# Substitutions in an antibody Fv against a MerR family regulator

A helical tryptophan is the most distinctive residue of the site on the target, a MerR family transcriptional regulator from Alphaproteobacteria. All structures here are predicted, and every binding outcome is computed from their interfaces rather than measured.

Target, possibly a single domain: MPHRTVTTARAAEIVGVGYEGLRSYLKRGLGGRAGMLPGFHKPGTDIHDDPNPRAKWKRFSVPDLCLFRMAKLLIDAGFTFEAANSVVSQQDLWSAFAHDRKPVPRLMAIWPPYGNHIIYEPDQMELLKKALEEAPEIVTLINLGEVHAHVLAALGSEGSPRADAEQSAA

Starting Fv: VH: EVQLVQSGAEVKKPGSSVKVSCKASGYTFTNQYIHWVRQAPGQGLEWIGYIPLNGLPLKYAQKFQGRVTLTSDKSTSTAYMELSSLRSEDTAVYYCARLNNYFNVLDVWGQGTTVTVSS VL: DIQMTQSPSSLSASVGDRVTITCRASEHIYFIVSWYQQKPGKVPKLLIYNADNLHEGVPSRFSGSGSGTDFTLTISSLQPEDVATYYCQHTLIYPLTFGQGTRLEIK

A model of the two together, with the target as the first chain:
Amino acid sequence: MPHRTVTTARAAEIVGVGYEGLRSYLKRGLGGRAGMLPGFHKPGTDIHDDPNPRAKWKRFSVPDLCLFRMAKLLIDAGFTFEAANSVVSQQDLWSAFAHDRKPVPRLMAIWPPYGNHIIYEPDQMELLKKALEEAPEIVTLINLGEVHAHVLAALGSEGSPRADAEQSAA
Amino acid sequence: EVQLVQSGAEVKKPGSSVKVSCKASGYTFTNQYIHWVRQAPGQGLEWIGYIPLNGLPLKYAQKFQGRVTLTSDKSTSTAYMELSSLRSEDTAVYYCARLNNYFNVLDVWGQGTTVTVSS
Amino acid sequence: DIQMTQSPSSLSASVGDRVTITCRASEHIYFIVSWYQQKPGKVPKLLIYNADNLHEGVPSRFSGSGSGTDFTLTISSLQPEDVATYYCQHTLIYPLTFGQGTRLEIK
Repeated sequence: MPHRTVTTARAAEIVGVGYEGLRSYLKRGLGGRAGMLPGFHKPGTDIHDDPNPRAKWKRFSVPDLCLFRMAKLLIDAGFTFEAANSVVSQQDLWSAFAHDRKPVPRLMAIWPPYGNHIIYEPDQMELLKKALEEAPEIVTLINLGEVHAHVLAALGSEGSPRADAEQSAA
Repeated sequence: EVQLVQSGAEVKKPGSSVKVSCKASGYTFTNQYIHWVRQAPGQGLEWIGYIPLNGLPLKYAQKFQGRVTLTSDKSTSTAYMELSSLRSEDTAVYYCARLNNYFNVLDVWGQGTTVTVSS
Repeated sequence: DIQMTQSPSSLSASVGDRVTITCRASEHIYFIVSWYQQKPGKVPKLLIYNADNLHEGVPSRFSGSGSGTDFTLTISSLQPEDVATYYCQHTLIYPLTFGQGTRLEIK
């Protein structure tokens, strides 16, 4: 399951953009340098610097799809591409999605300048409440669990059982 | 550019508390998480917990839960670690380190604060 | 909690030798592993992040590899200044655990 990957074309469908739309975002550096190889994406590497540069062979993991979906939703909500990309180009965010085998109702708080964020786990809601007492005048909260749920549901709709065949080792 | 400067060495008696400071200076990126790690003499590195500089502590290692308190003062860019009910096995060098969330690594380390617990 | 187990615990080698240190995670951590060098009396220093990326200023004789649960730090030609203890660490989920360390010495 952690290694399940999709092509760019399938990623675009899951994210909710057109194929050329996603390719345009990737050329502009969406997700930093994430998403080059299944389970081995390397921050700091341009997605277009893949040793096999043909776009149809690029693969994207579940956490990559979650970052792309978040960026798309933020842009739909009126964020600039640069702001949305600053929000999703965070390794700790990628790691949270990569760790979660199922959607977990984490909340991500973000505020300007974008890149500023805190990820709250489900048992940290009282900490979030106290932090909001001192927050800037505007704070955006992102429901990471719902982003993850969307991506997993779209992957399951292909008639494949949840990636049960990928991993059962302990 | 970014530097973490810690308070000086401490000698403490069993049962007391110690509070170590960690001041961040230089340009601070959007990642402002401070992690605390200790190292007993001749031993390996042990993660204690972390706190964002402008917030409340988010997580402690279970071993330290109930004895450690992390705080911060955003106006001075200073994080604090307080460890209570000290025992001789708490003798260690205590480090603060910044997590770079773009690469999820501890890329800037404080110089360490030696805490010695002895009667 | 994810445990990181290093092997060997200590190692002696000659200048010029190829040195390999391994690290095993108790569960799948993708590539979310870093390696640190700690010379005697010094603070830890980042060498490798995300399994195989060399941190700025680290000599090219250092390299990292691995994925999933098994990771390797390699020194292609050991130098006298490489005497240190080496630690792996995962940063996938909290708590962020370190391996127990590998002490490297020159014969």

Numbering is sequential along each chain. HC and LC mark the binder's heavy and light chains, and residues without a prefix belong to the target. Each round is compared with the incumbent, the best design so far.

## 1. LC I32P

LC I32P is predicted to be strongly deleterious. In CDR-L1, the isoleucine rests against the target's W94, whereas the proline variant cannot be placed with confidence. Proline probably sacrifices this hydrophobic contact and may also distort the loop.

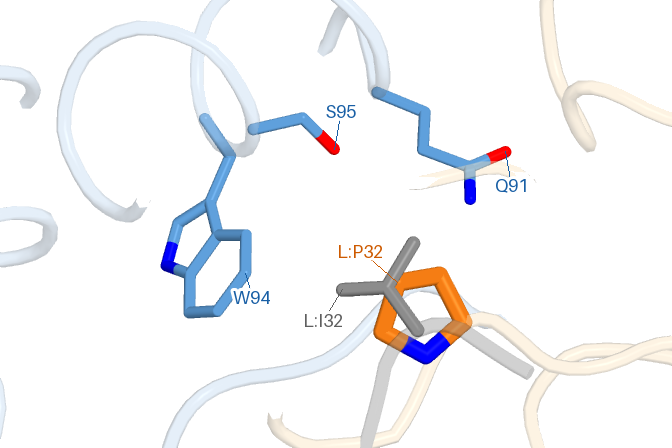
LC I32P is shown near Q91, W94 and S95, with the old side chain gray, the new one orange and target residues blue. Throughout, dashed lines are the polar contacts of just the one model drawn; some don't hold up in repeat predictions, and the text doesn't count them.

## 2. LC Y30V

LC Y30V comes out far behind in the prediction. The tyrosine lies against W94 and A98 and hydrogen-bonds to R101 and the A98 backbone. Valine yields no reliable complex, plausibly because it is too short to cover that surface.

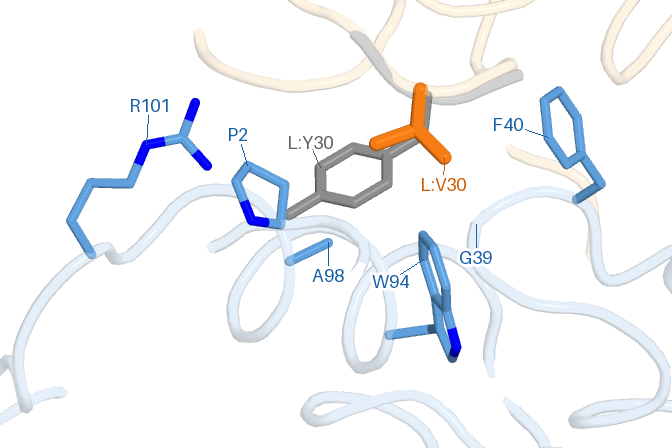
LC Y30V is overlaid on the earlier pose beside P2, G39, F40, W94, A98 and R101.

## 3. HC Y102F/HC F103W/LC Y30V

HC Y102F/HC F103W/LC Y30V is expected to be a much weaker binder, so the starting design remains the incumbent. In CDR-H3, HC Y102 originally meets S89 and HC F103 meets P43, but the variant's position is uncertain. LC Y30V alone has a similar outcome, leaving the heavy-chain substitutions unjudged.

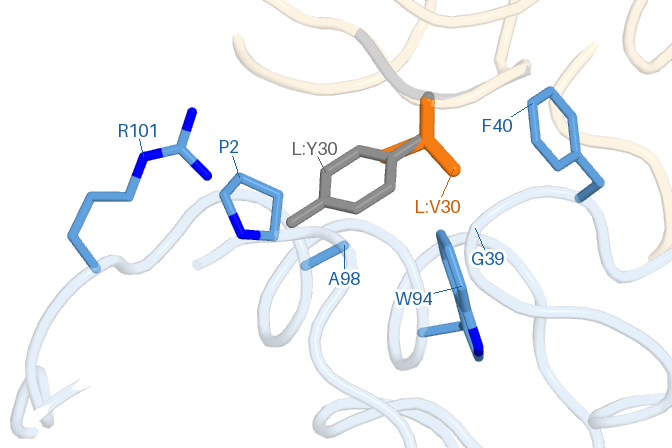
LC Y30V from this variant is superimposed on the earlier pose near P2, G39, F40, W94, A98 and R101.

## 4. HC N31F/HC N101T/LC T91S

HC N31F/HC N101T/LC T91S comes out far ahead in the prediction and becomes the incumbent. In CDR-H1, HC F31 reaches W111 and N116, where asparagine has no consistent partner. HC T101 keeps the main-chain bond with Q91 and the contact with H117, while trading packing on D92 for a hydrogen bond to Q90. LC 91 only grazes S95 in either form, and HC L58 stops packing against Q124. The heavy-chain substitutions seem the likelier contributors, although neither is isolated.

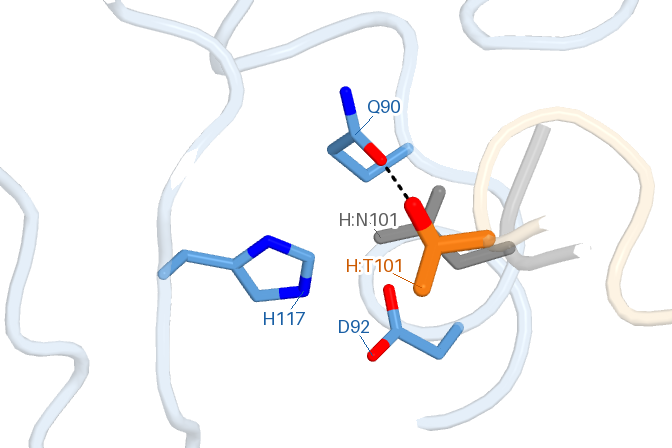
HC N101T appears with Q90, D92 and H117.

## 5. HC N104T/LC D52G

HC N104T/LC D52G is predicted to be beneficial and is carried forward. The CDR-H3 threonine preserves packing against Q91 and D92 and adds a hydrogen bond to Q91, which may explain the pair's advantage. LC D52 in CDR-L2 has already lost its initial salt bridge to K42, and glycine is likewise unengaged.

Elsewhere, HC K74 bonds to the E134 backbone, HC T101 gains a main-chain bond with D92, and LC F31 meets P43. LC Y30 loses its bond to R101.

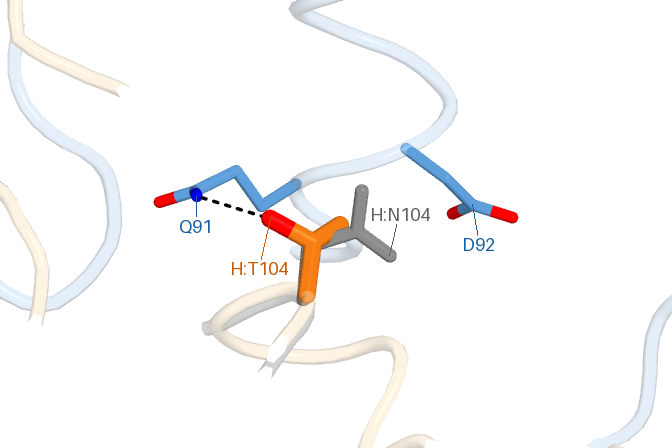
HC N104T is drawn beside Q91 and D92.

## 6. LC F31A

LC F31A is predicted to be neutral and is not retained. Alanine gives up the CDR-L1 ring's contacts with P43 and W94, and bonds from HC K74 to the E134 backbone and LC Y30 to the M1 backbone disappear. Meanwhile, HC Y33 bonds to the H117 backbone and HC L58 meets I118. Either these gains compensate or the ring contributes little.

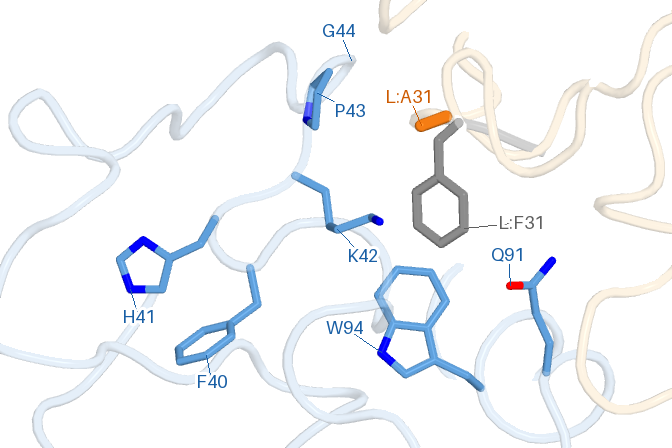
LC F31A is shown among F40, H41, K42, P43, G44, Q91 and W94.

## 7. HC F31Y/HC Y102W/LC I32Y

The prediction puts HC F31Y/HC Y102W/LC I32Y far behind the incumbent. Beforehand, HC F31 has no persistent contact, HC Y102 touches S89, and LC I32 sits against Q91 and W94. The variant has no dependable placement. All three side chains grow, so crowding is plausible, but its source is unresolved.

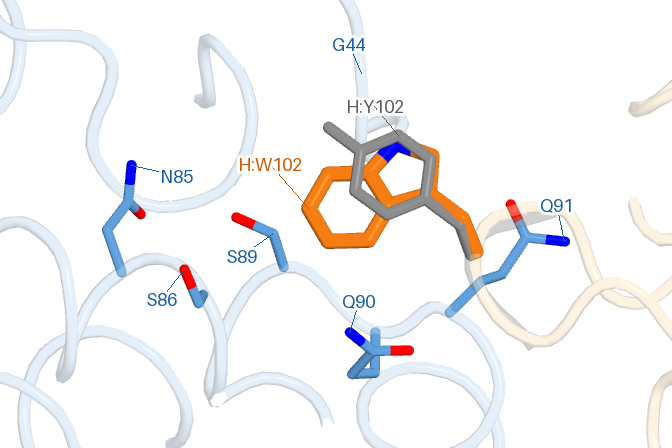
HC Y102W is overlaid on the earlier pose with G44, N85, S86, S89, Q90 and Q91.

## 8. HC T104V

A much weaker binder is expected from HC T104V. Valine resembles threonine in shape and still contacts Q91 and D92, but lacks the hydroxyl that bonds to Q91. The backbone bond from HC F103 to Q91 also goes, as do the bonds from HC K74 to E134 and LC Y30 to M1, while HC Y102 picks up A34. The hydroxyl thus appears to help seat the loop in a way that shape alone cannot.

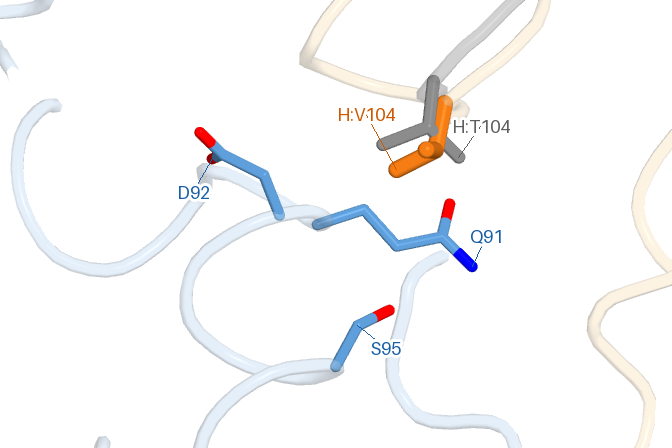
HC T104V appears next to Q91 and D92.

## 9. LC H28I/LC I93D

LC H28I/LC I93D is predicted to be highly deleterious. The CDR-L1 histidine leans on M1, whereas isoleucine only brushes M1 and P2. In CDR-L3, aspartate abandons the contact that LC I93 makes with H99. The binder shifts, separating LC Y30 from the M1 backbone, LC F31 from P43 and LC I32 from Q91. Placing a charge at a packing position may be costly, though either substitution could be responsible.

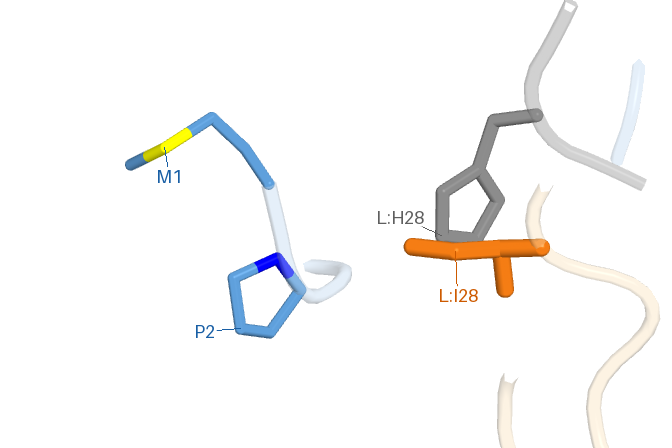
LC H28I is drawn with M1 and P2.

## 10. HC F103Y

HC F103Y is expected to be a stronger binder and takes over as the incumbent. Both residues bond to Q91 through their backbone, and the added hydroxyl has no steady target partner, so local contacts do not explain the gain. The effect may be indirect: HC Y33 bonds to the H117 backbone and LC E27 to H99, although HC K74 releases the E134 backbone.

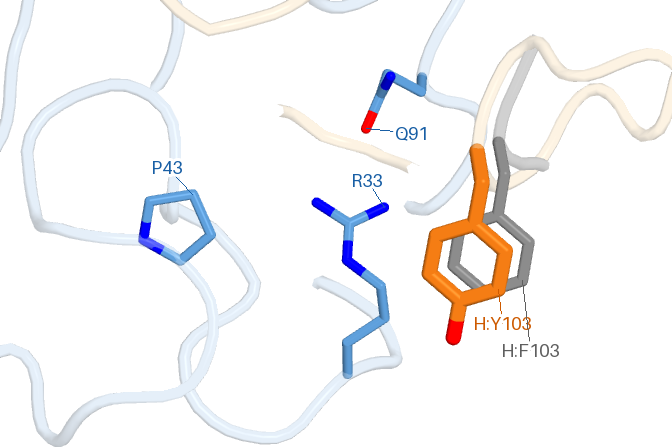
HC F103Y is shown near R33, P43 and Q91.

## 11. HC Y33R/HC L99F/HC Y102K

HC Y33R/HC L99F/HC Y102K comes out level in the prediction, and the incumbent stays. In CDR-H1, arginine keeps the bond to the H117 backbone and adds another to its side chain. HC 99 is unengaged in either form. Lysine at HC 102 loses the ring's packing against S89 and Q90, but its backbone bonds to Q90 and Q91. These gains and losses may cancel.

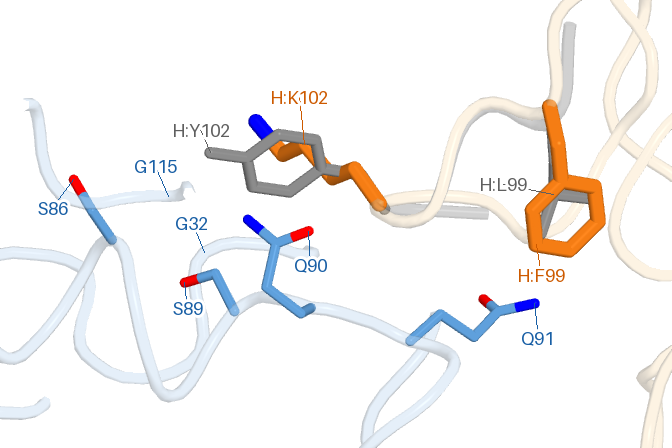
HC Y102K and HC L99F appear with G32, S86, S89, Q90, Q91 and G115.

## 12. LC Y30F

A neutral effect is predicted for LC Y30F, which is not adopted. Phenylalanine loses the hydrogen bonds to H3 and the backbones of M1 and A98, yet still covers H3, W94 and A98. Together with the valine in round 2, this suggests that the ring matters much more than its hydroxyl.

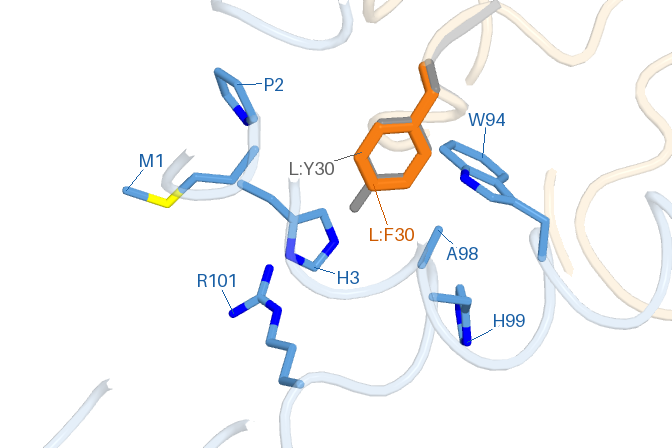
LC Y30F is shown among M1, P2, H3, W94, A98, H99 and R101.

## 13. HC T30E/HC F31W/HC T101G

HC T30E/HC F31W/HC T101G falls far behind in the prediction. In the incumbent, HC T30 skims G115 and N116, HC F31 rests on N116, and HC T101 engages Q90, Q91, D92 and H117. No trustworthy complex emerges for the variant. Glycine may loosen CDR-H3, but the added charge and bulk in CDR-H1 could also interfere.

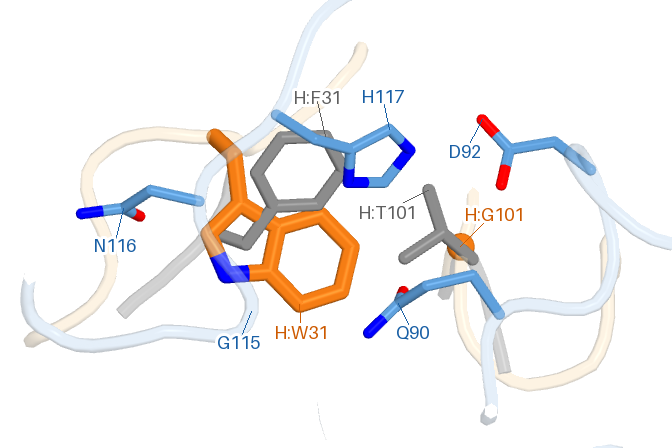
HC F31W and HC T101G are drawn with Q90, D92, G115, N116 and H117.

## 14. HC Y102K/LC I32T

HC Y102K/LC I32T is expected to be a far weaker binder. Lysine exchanges packing on S89 and Q90 for a main-chain bond with Q91, while threonine leaves only glancing contact with Q91, W94 and S95. The binder moves, HC T104 loses its bond to Q91 and its packing on D92, and LC E27 no longer bonds to H99. Since HC Y102K is tolerated in round 11, LC I32T is the likelier cause, though the accompanying substitutions there could mask a cost.

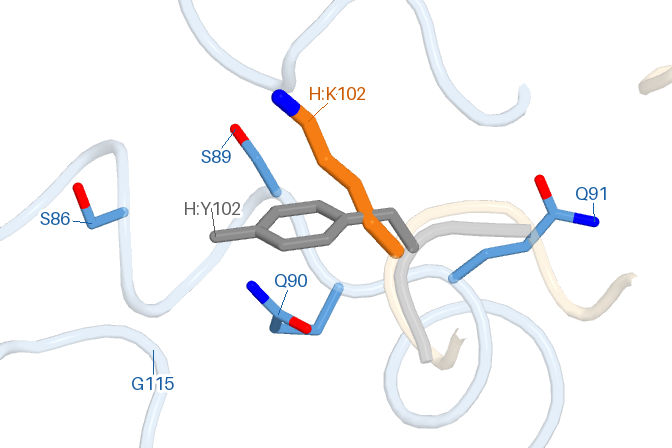
HC Y102K appears beside S86, S89, Q90, Q91 and G115.

## The final design

The best design is that of round 10, predicted to be far ahead of the start. It carries HC N31F/HC N101T/HC F103Y/HC N104T/LC D52G/LC T91S.

Final Fv: VH: EVQLVQSGAEVKKPGSSVKVSCKASGYTFTFQYIHWVRQAPGQGLEWIGYIPLNGLPLKYAQKFQGRVTLTSDKSTSTAYMELSSLRSEDTAVYYCARLNTYYTVLDVWGQGTTVTVSS VL: DIQMTQSPSSLSASVGDRVTITCRASEHIYFIVSWYQQKPGKVPKLLIYNAGNLHEGVPSRFSGSGSGTDFTLTISSLQPEDVATYYCQHSLIYPLTFGQGTRLEIK

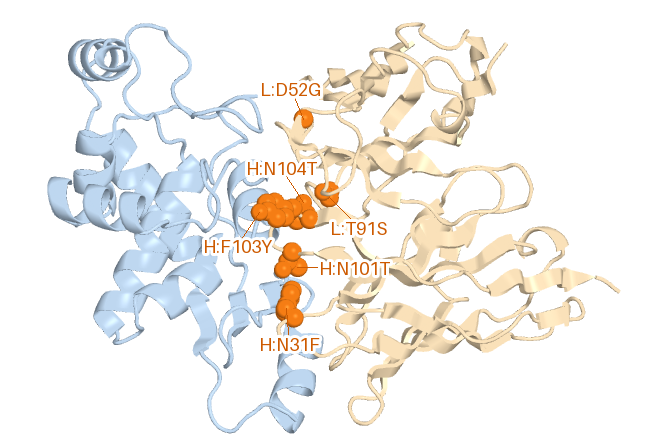
The final complex is shown with the target pale blue, the binder pale orange and side chains that differ from the start as orange spheres.

## What the target wants

The predictions favor a CDR-H3 that hydrogen-bonds along Q90, Q91 and D92. Threonine is clearly preferred to valine at HC 104, and tyrosine to phenylalanine at HC 103. Threonine at HC 101 and phenylalanine at HC 31 are supported only as part of a combination.

Around W94, the predictions favor hydrophobic packing from an aromatic ring at LC 30 and isoleucine at LC 32. Nonpolar residues also cover I118 and L127 from CDR-H2, and H99 from CDR-L3, although none is tested alone. The ring at LC 31 and the hydroxyl at LC 30 each appear dispensable.

The clearest substitutions to avoid are valine at LC 30 or HC 104 and proline at LC 32. Tyrosine or threonine at LC 32, glycine at HC 101 and aspartate at LC 93 are also suspect, but are disfavored only in combinations.